# Designing a minibinder against a CdiI immunity protein

The target is the CdiI immunity protein domain-containing protein from Suttonella ornithocola.

Target sequence: MNEELDNLLCEKYPKIFALRHDENSCMSRGFECGEGWFDLIDTLCASIQSYIDQENEAGNPVKQVVARQVKEKLYTLRFYYNAKEVNDPFIDGMIYFAERISEKIPQE

Starting binder sequence: SLMKDYYEMLEKEGLLKEPKVKKAMEKLLKLKQENPKLKYKDLTDKFLKKVKKNFSPRIYKIAKIHVKMFMRVVKIVNKILGTSN

Predicted structure:
């Protein structure tokens, strides 16, 4: 993904992409996929962060999603995150849906 | 279809076991069938207004996020199909 769109995602979702520049994380490689998935990733991240913020404000603790790697593999979006810490079916479901739909979206 | 993929998400997370969620999904499908030319944003707003009283405030807010994500994804996919003609 080009530098402009990479920067935009990290600026919009700084908590999700907190590891973007951590040399010990695969996320330091940036978004290892094409620009065609920008709107899908943007939609996914907006939905995840809105859910996290809404539930925490309501007093229902939800751990912050932190992306560990975002890439294409076998024509499918792979969004790796701190799933064992988060352990939330609503978040897991949103990510699953985005990954499944990515197969219908040309990345280029 | 995207509705099938959305059903699969709800099933995977165990959400279709809740009668209120299953009934709400049936209402969404019916609204889409009855309003085939309605823009997805307007369909979403109409659906959420109809189901607001049927859910607790917390569950309604969660459903709102999921349905809005689904409808946004539909818009992304439809944009691609419209350009592949």
């Amino acid at each position: 993904m080009n530098e402009e769109l990479d920067n935009l995602l990290c600026e919009k979702y700084p908590k999700i992409f907190a590891l973007r520049h951590d040399e010990n994380s695969c996320m330091s490689r940036g978004f290892e996929c094409g620009e065609g998935w920008f709107d899908l990733i943007d939609t996914l991240c907006a939905s995840i962060q809105s859910y996290i913020d809404q539930e925490n404000e309501a007093g229902n603790p939800v751990k912050q999603v932190v992306a560990r790697q975002v890439k294409e593999k076998l024509y499918t979006l792979r969004f790796y995150y701190n799933a064992k810490e988060v352990n939330d079916p609503f978040i897991d479901g949103m990510i699953y849906f985005a990954e499944r739909i990515s197969e219908k979206i040309p990345q280029e | 279809s995207l509705m099938k993929d959305y059903y699969e998400m709800l099933e995977k997370e165990g959400l279709l076991k809740e009668p209120k969620v299953k009934k709400a999904m049936e209402k969404l499908l019916k609204l889409k069938q009855e309003n085939p030319k309605l823009k997805y944003k307007d369909l979403t707003d109409k659906f959420l207004k109809k189901v607001k009283k049927n859910f607790s405030p917390r569950i309604y807010k969660i459903a709102k996020i999921h349905v809005k994500m689904f409808m946004r994804v539909v818009k992304i996919v439809n944009k691609i199909l419209g350009t592949s003609n």

Every structure and outcome here is a computer prediction, not a laboratory measurement.

1. The first mutant changes the binder by Tyr6Asn, Lys61Arg and Met69Ile. Tyr6 grazes target Phe97, Lys61 rests on target Gln54, and Met69 lies against target Leu44, Ser47 and Met94. Engineered into the starting design, these mutations greatly loosen predicted binding, and are dropped. Arg61 forms a salt bridge with target Glu55, while Ile69 trades target Leu44 for Phe97. Isoleucine branches at its beta carbon, next to the backbone, and may fit poorly here, although no mutation is tested alone.

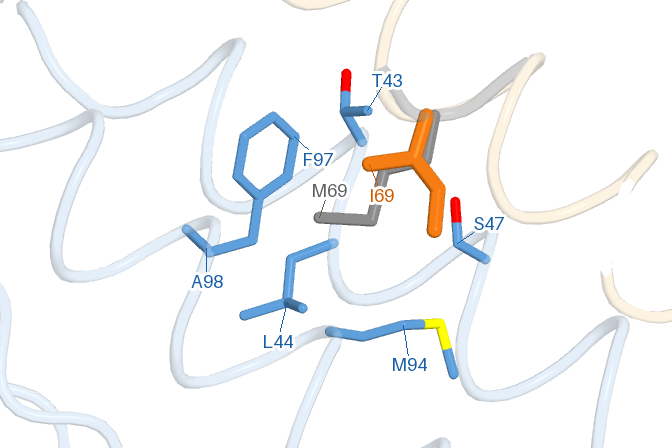
Met69Ile is shown near target Leu44, Ser47, Met94 and Phe97, with the old side chain gray, the new one orange and target residues blue. Each close-up shows one of several predicted models, with close polar atoms joined by dashes; the discussion ignores those that don't recur across predictions.

2. Next come Phe55Ser, at a binder loop position with no stable target contact, and Met69Phe, at the helix 4 position facing target Leu44, Ser47 and Met94. The pair makes predicted binding much stronger and becomes the running best. Phe69 keeps those partners and adds target Thr43 and Phe97; Ser55 stays off the interface. Better coverage of this largely hydrophobic patch is plausible, but the loop change may contribute.

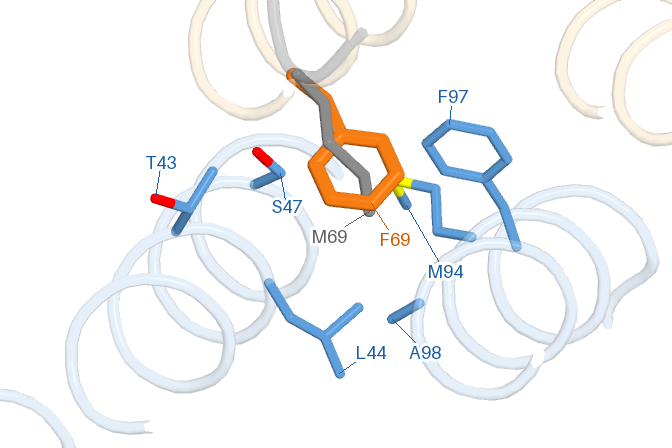
Met69Phe is shown with target Thr43, Leu44, Ser47, Met94 and Phe97.

3. Met9Gln and Ile62Thr make two binder positions polar. Met9 sits against target Gly93, Met94 and Phe97, and Ile62 against target Tyr51, Glu55 and Phe90. The mutant is predicted to underperform the running best by far, and is discarded. The binder shifts, with Gln9 only brushing target Tyr96 and Thr62 retaining only target Phe90. Polar groups probably gain too little on these greasy surfaces to repay shedding their water.

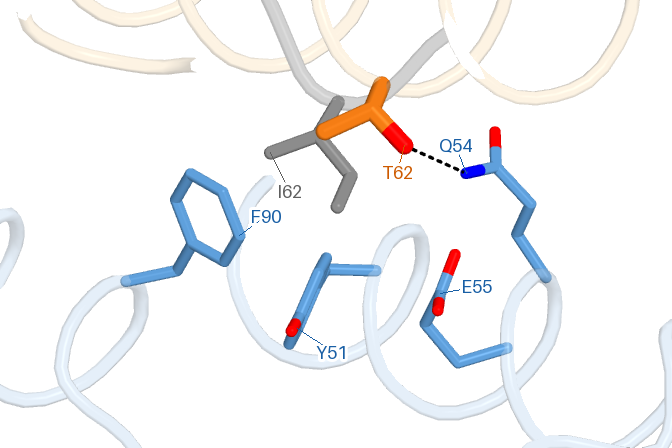
Ile62Thr is shown with target Tyr51, Gln54, Glu55 and Phe90.

4. Lys12His, Phe69Thr and Arg72His replace binder residues touching, respectively, target Tyr96, the patch around target Met94, and target Thr43. Predicted target engagement falls far below that of the running best, which stands. No reliable bound arrangement emerges, so new contacts cannot be read. A polar, beta-branched threonine at the center of the interface is one suspect.

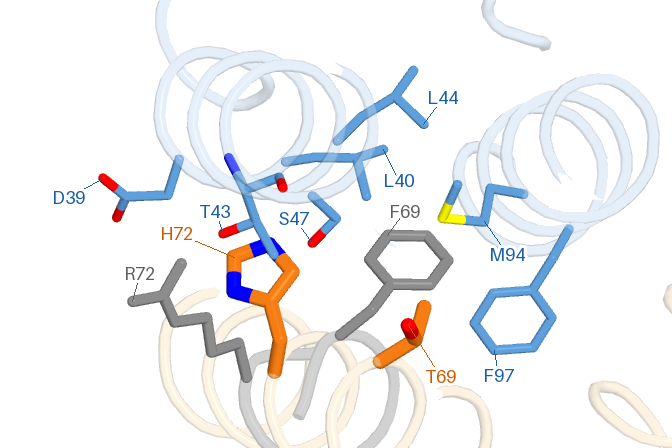
Phe69Thr and Arg72His, laid onto the earlier design's pose, are shown near target Thr43, Leu44, Met94 and Phe97.

5. This mutant carries Ser1Asn, Glu13Ser and Val77Ile. Binder Ser1 and Val77 lack consistent target contacts, while Glu13 lies on target Pro89, Phe90 and Gly93 and hydrogen-bonds to the target's Met94 backbone. When introduced together, the mutations improve predicted binding and are carried forward. Asn1 remains free, Ser13 touches just target Phe90, and Ile77 reaches target Ile105. A small residue may suit the close approach at position 13, and the added methyl at 77 may extend hydrophobic packing.

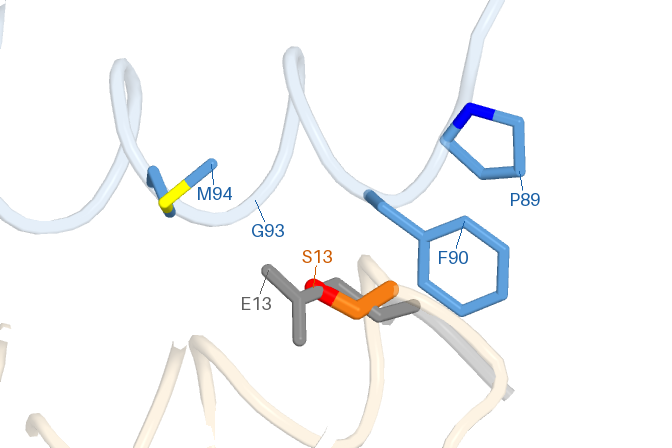
Glu13Ser is shown with target Pro89, Phe90, Gly93 and Met94.

6. Arg58Tyr, Ile62Phe and Ile65Gln all fall on binder helix 4. Arg58 pairs with target Glu55, Ile62 covers target Tyr51, Glu55 and Phe90, and Ile65 meets target Ser47, Tyr51 and Gln54. Engineered into the running best, they sharply loosen predicted binding and are not kept. The binder moves: Tyr58 and Phe62 find no lasting partners, and Gln65 lies on target Tyr51 and Phe90. The lost salt bridge, extra bulk and added polarity could each be responsible.

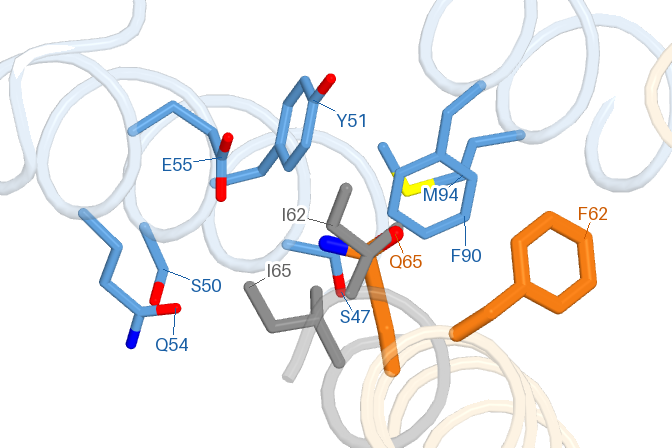
Ile65Gln and Ile62Phe are shown near target Ser47, Tyr51, Glu55 and Phe90.

7. Here the binder receives Leu2Met, Asp5Glu, Ile62Phe and Phe70Trp. Leu2 touches target Ile101 and Lys104, while Asp5 touches target Phe97 and Ile101 and pairs with target Arg100. Ile62 faces target Tyr51, Glu55 and Phe90, and Phe70 meets target Phe97. The set makes predicted binding much weaker and is dropped. Met2 loses target Lys104, but Glu5 gains a salt bridge to it. Phe62 and Trp70 keep their partners, yet neighboring binder His66 loses its hydrogen bond to the target's Phe90 backbone, suggesting that the larger rings crowd the interface.

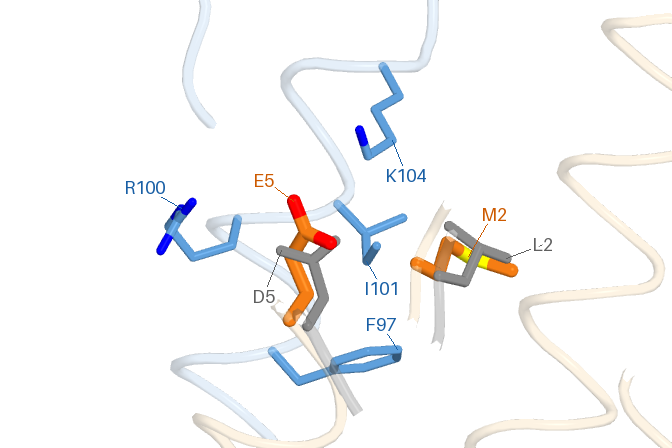
Asp5Glu and Leu2Met are shown with target Phe97, Arg100, Ile101 and Lys104.

8. The mutations are Tyr6Leu, Glu11Asp, Leu31Glu and Phe69Leu. Binder Tyr6 skims target Phe97, Glu11 and Leu31 have no regular target partners, and Phe69 spans target Thr43, Leu44, Ser47, Met94 and Phe97. The mutant is predicted to outperform the running best and replaces it. Leu69 preserves the ring's contacts, and the other mutated positions engage as little as before. Elsewhere, binder Ser13 gains a hydrogen bond to the target's Phe90 backbone, and binder Ile77 reaches target Ile101. Leucine may let the helices settle more comfortably, but its share of the gain is unknown.

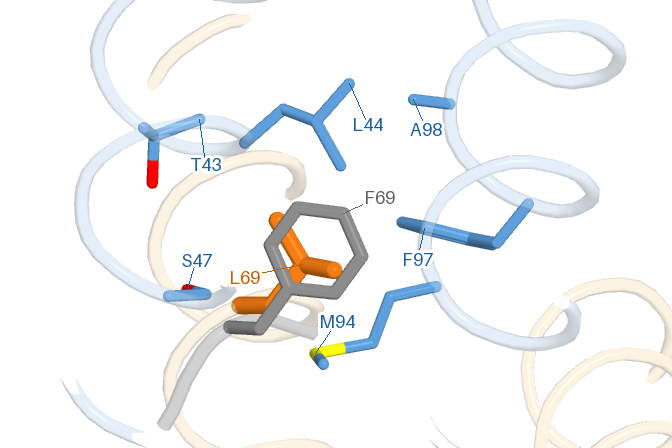
Phe69Leu is shown with target Thr43, Leu44, Ser47, Met94 and Phe97.

9. Asp5Ser, Arg72Gly and Ile80Ala each shorten a binder residue. Asp5 now pairs with target Lys104 and touches target Phe97 and Ile101; Arg72 rests on target Thr43, and Ile80 on target Ile105 and Pro106. Predicted engagement is comparable to that of the running best, which is retained. Ser5 keeps only target Phe97, while Gly72 and Ala80 merely graze the target. These contacts appear dispensable, perhaps because they lie toward the interface's edge.

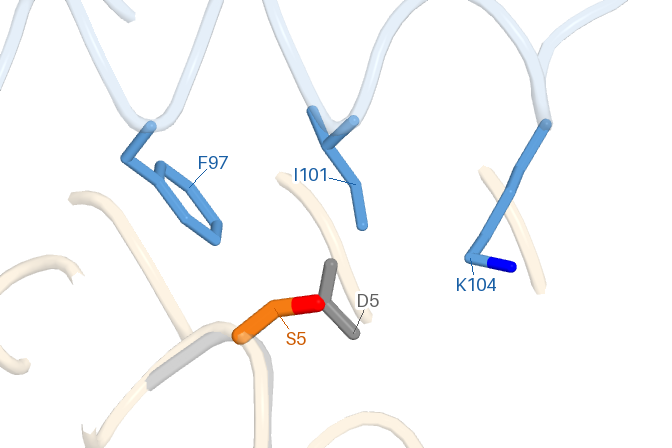
Asp5Ser is shown with target Phe97, Ile101 and Lys104.

10. Leu6Phe, Leu15Phe and Ile80Gln follow. Binder Leu6 brushes target Phe97, loop residue Leu15 leans on target Phe90, and Ile80 covers target Ile105 and Pro106. When introduced, they have little effect on predicted binding and are not adopted. Both rings reproduce the leucines' contacts, and Gln80 lightly touches target Gly36, Ile105 and Pro106. The extra aromatic surface apparently finds nothing more to cover.

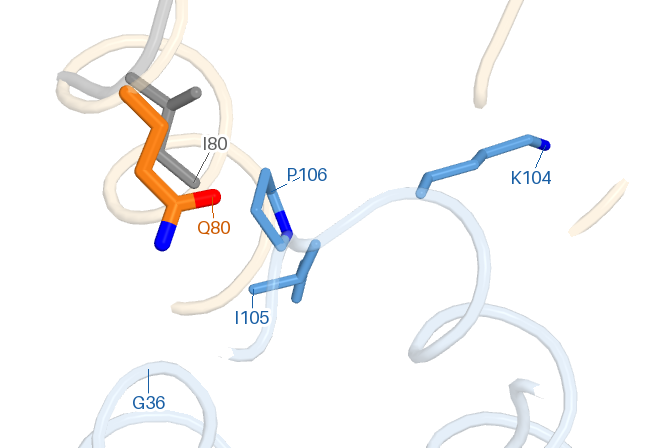
Ile80Gln is shown with target Gly36, Lys104, Ile105 and Pro106.

11. Ser13Gln lengthens the binder residue that touches target Phe90 and bonds to its backbone, and Phe70Tyr adds a hydroxyl to the ring against target Phe97. Engineered into the running best, the pair loosens predicted binding and is set aside. Gln13 keeps the hydrogen bond and adds target Pro89 and Gly93, and Tyr70 still meets target Phe97. However, binder Met9 loses target Met94, and binder Lys12 loses target Gly93. Glutamine may prop helix 1 away, or the hydroxyl may be poorly accommodated.

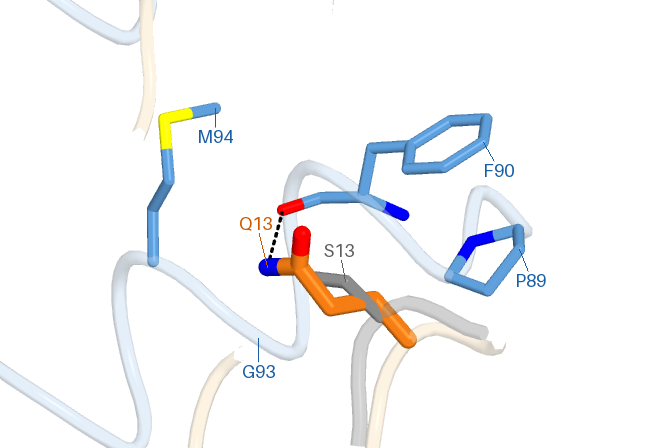
Ser13Gln is shown with target Pro89, Phe90, Gly93 and Met94.

12. Asp5Ser returns, now with Ile59Val. Binder Asp5 contacts target Phe97, Ile101 and Lys104, whereas Ile59 only skims target Phe90. The pair makes predicted binding essentially no different, so the running best stays. Ser5 again keeps just target Phe97, and Val59 loses touch with the target. The salt bridge to target Lys104 seems to contribute little, as is common for ion pairs exposed to water.

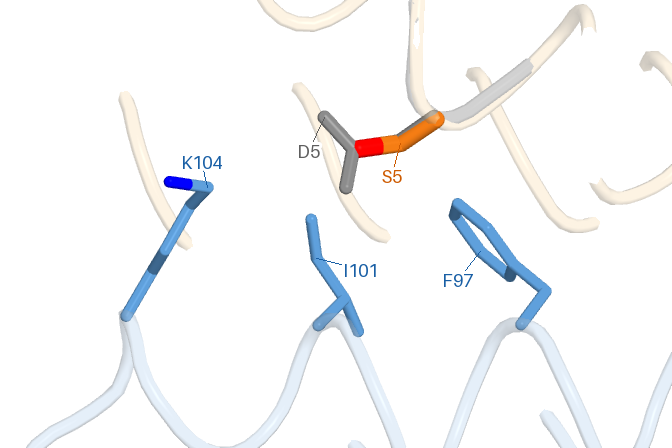
Asp5Ser is shown beside target Phe97, Ile101 and Lys104.

13. This mutant combines Asp5Glu, Ile62Val and Leu69Ala. Binder Asp5 pairs with target Lys104, Ile62 meets target Tyr51, Glu55 and Phe90, and Leu69 fills the patch between target Thr43 and Phe97. It is predicted to perform like the running best and is not carried forward. Glu5 keeps the salt bridge and Val62 keeps both aromatic partners, but Ala69 makes only glancing contacts. Binder Arg72 gains a salt bridge to target Asp42 and a hydrogen bond to target Thr43, which may compensate. Bulk at 69 is evidently not essential in this combination.

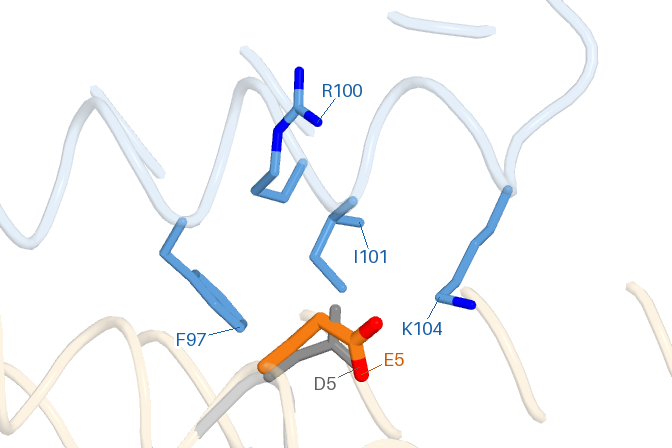
Asp5Glu is shown with target Phe97, Arg100, Ile101 and Lys104.

14. His66Met and Phe70Met replace two binder rings. His66 lies on target Phe90 and Met94 and hydrogen-bonds to the former's backbone, while Phe70 meets target Phe97. Predicted engagement is about level with the running best, which remains in place. The methionines keep the packing, although positions 66 and 13 both lose their hydrogen bonds. Nonpolar contact may matter more here than those bonds or aromaticity.

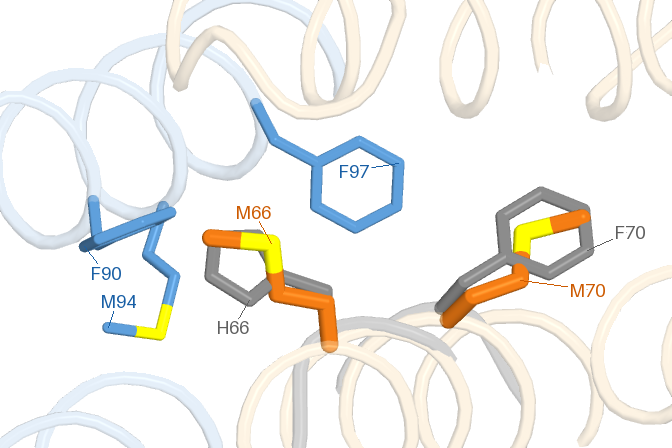
His66Met and Phe70Met are shown with target Phe90, Met94 and Phe97.

15. The binder now takes Met9Tyr, Lys61Asn, Ile65Leu and Val73Tyr. Met9 touches target Gly93, Met94 and Phe97; Lys61, target Gln54; Ile65, target Ser47 and Tyr51; and Val73, target Phe97 and Ile101. When introduced together, the mutations severely impair predicted binding and are discarded. Tyr9 keeps methionine's partners and Tyr73 adds target Leu40, Thr43 and Ala98. Meanwhile Asn61 and Leu65 lose some contact, and binder Asp5 leaves target Phe97 and Ile101. The tyrosines may wedge the surfaces apart, so touching more residues need not mean fitting better.

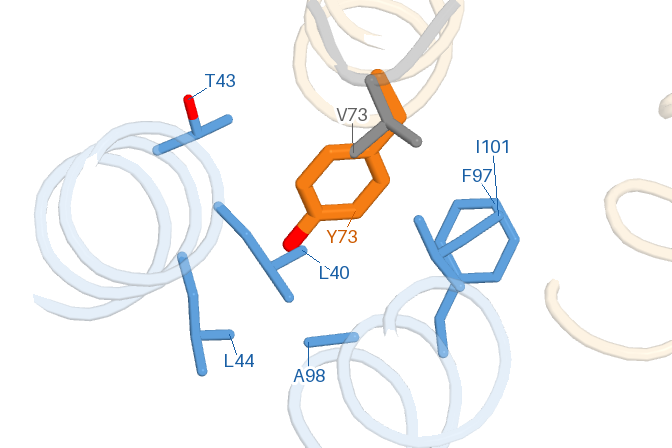
Val73Tyr is shown with target Leu40, Thr43, Phe97, Ala98 and Ile101.

16. Leu2Phe, Leu15Ile and Ile80Val exchange hydrophobic binder residues. Leu2 rests on target Lys104, Leu15 on target Phe90, and Ile80 on target Ile105 and Pro106. Engineered into the running best, they roughly preserve predicted binding and are not adopted. Phe2 adds target Ile101, Ile15 keeps its partner, Val80 loses target Ile105, and binder Asp5 loses its salt bridge. These outer positions seem to accept varied shapes.

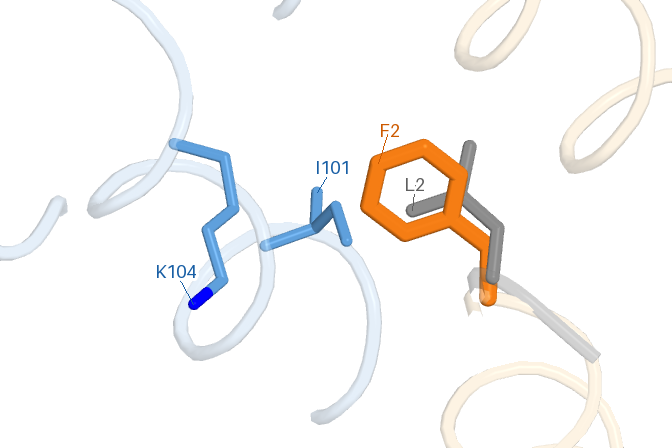
Leu2Phe is shown with target Ile101 and Lys104.

The best design overall is mutant 8, with a confidently modelled interface and predicted binding far better than the start. It carries Ser1Asn, Tyr6Leu, Glu11Asp, Glu13Ser, Leu31Glu, Phe55Ser, Met69Leu and Val77Ile.

Final binder sequence: NLMKDLYEMLDKSGLLKEPKVKKAMEKLLKEKQENPKLKYKDLTDKFLKKVKKNSSPRIYKIAKIHVKLFMRVVKIINKILGTSN

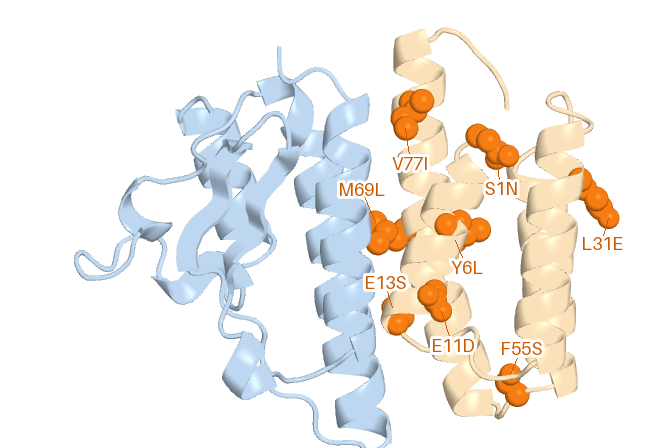
The final complex is shown with the target pale blue, the binder pale orange and side chains that differ from the start as orange spheres.

The predictions favor a binder that lays helices 1 and 4 over the target's hydrophobic Phe90, Met94, Phe97 and Ile101, reaching Tyr51 on one side and Ile105 on the other. Because mutations always come in groups, individual preferences remain inferences.

On helix 1, the favored binder residues are methionine at 9 and a small serine at 13. On helix 4, they are isoleucine or valine at 62, isoleucine at 65, histidine or methionine at 66, phenylalanine or methionine at 70, valine at 73 and isoleucine at 77. Central position 69 holds leucine in the best design, with phenylalanine and alanine also workable. Binder Arg58, paired with target Glu55, is sensible to retain, while positions 2, 5, 15, 72 and 80 tolerate variety.

The predictions argue against beta-branched residues at 69, polar replacements at 9, 62 and 65, a long side chain at 13, and larger aromatic rings at 9, 62, 70 and 73. Overall, they favor snug, moderately sized nonpolar side chains over added bulk or extra salt bridges.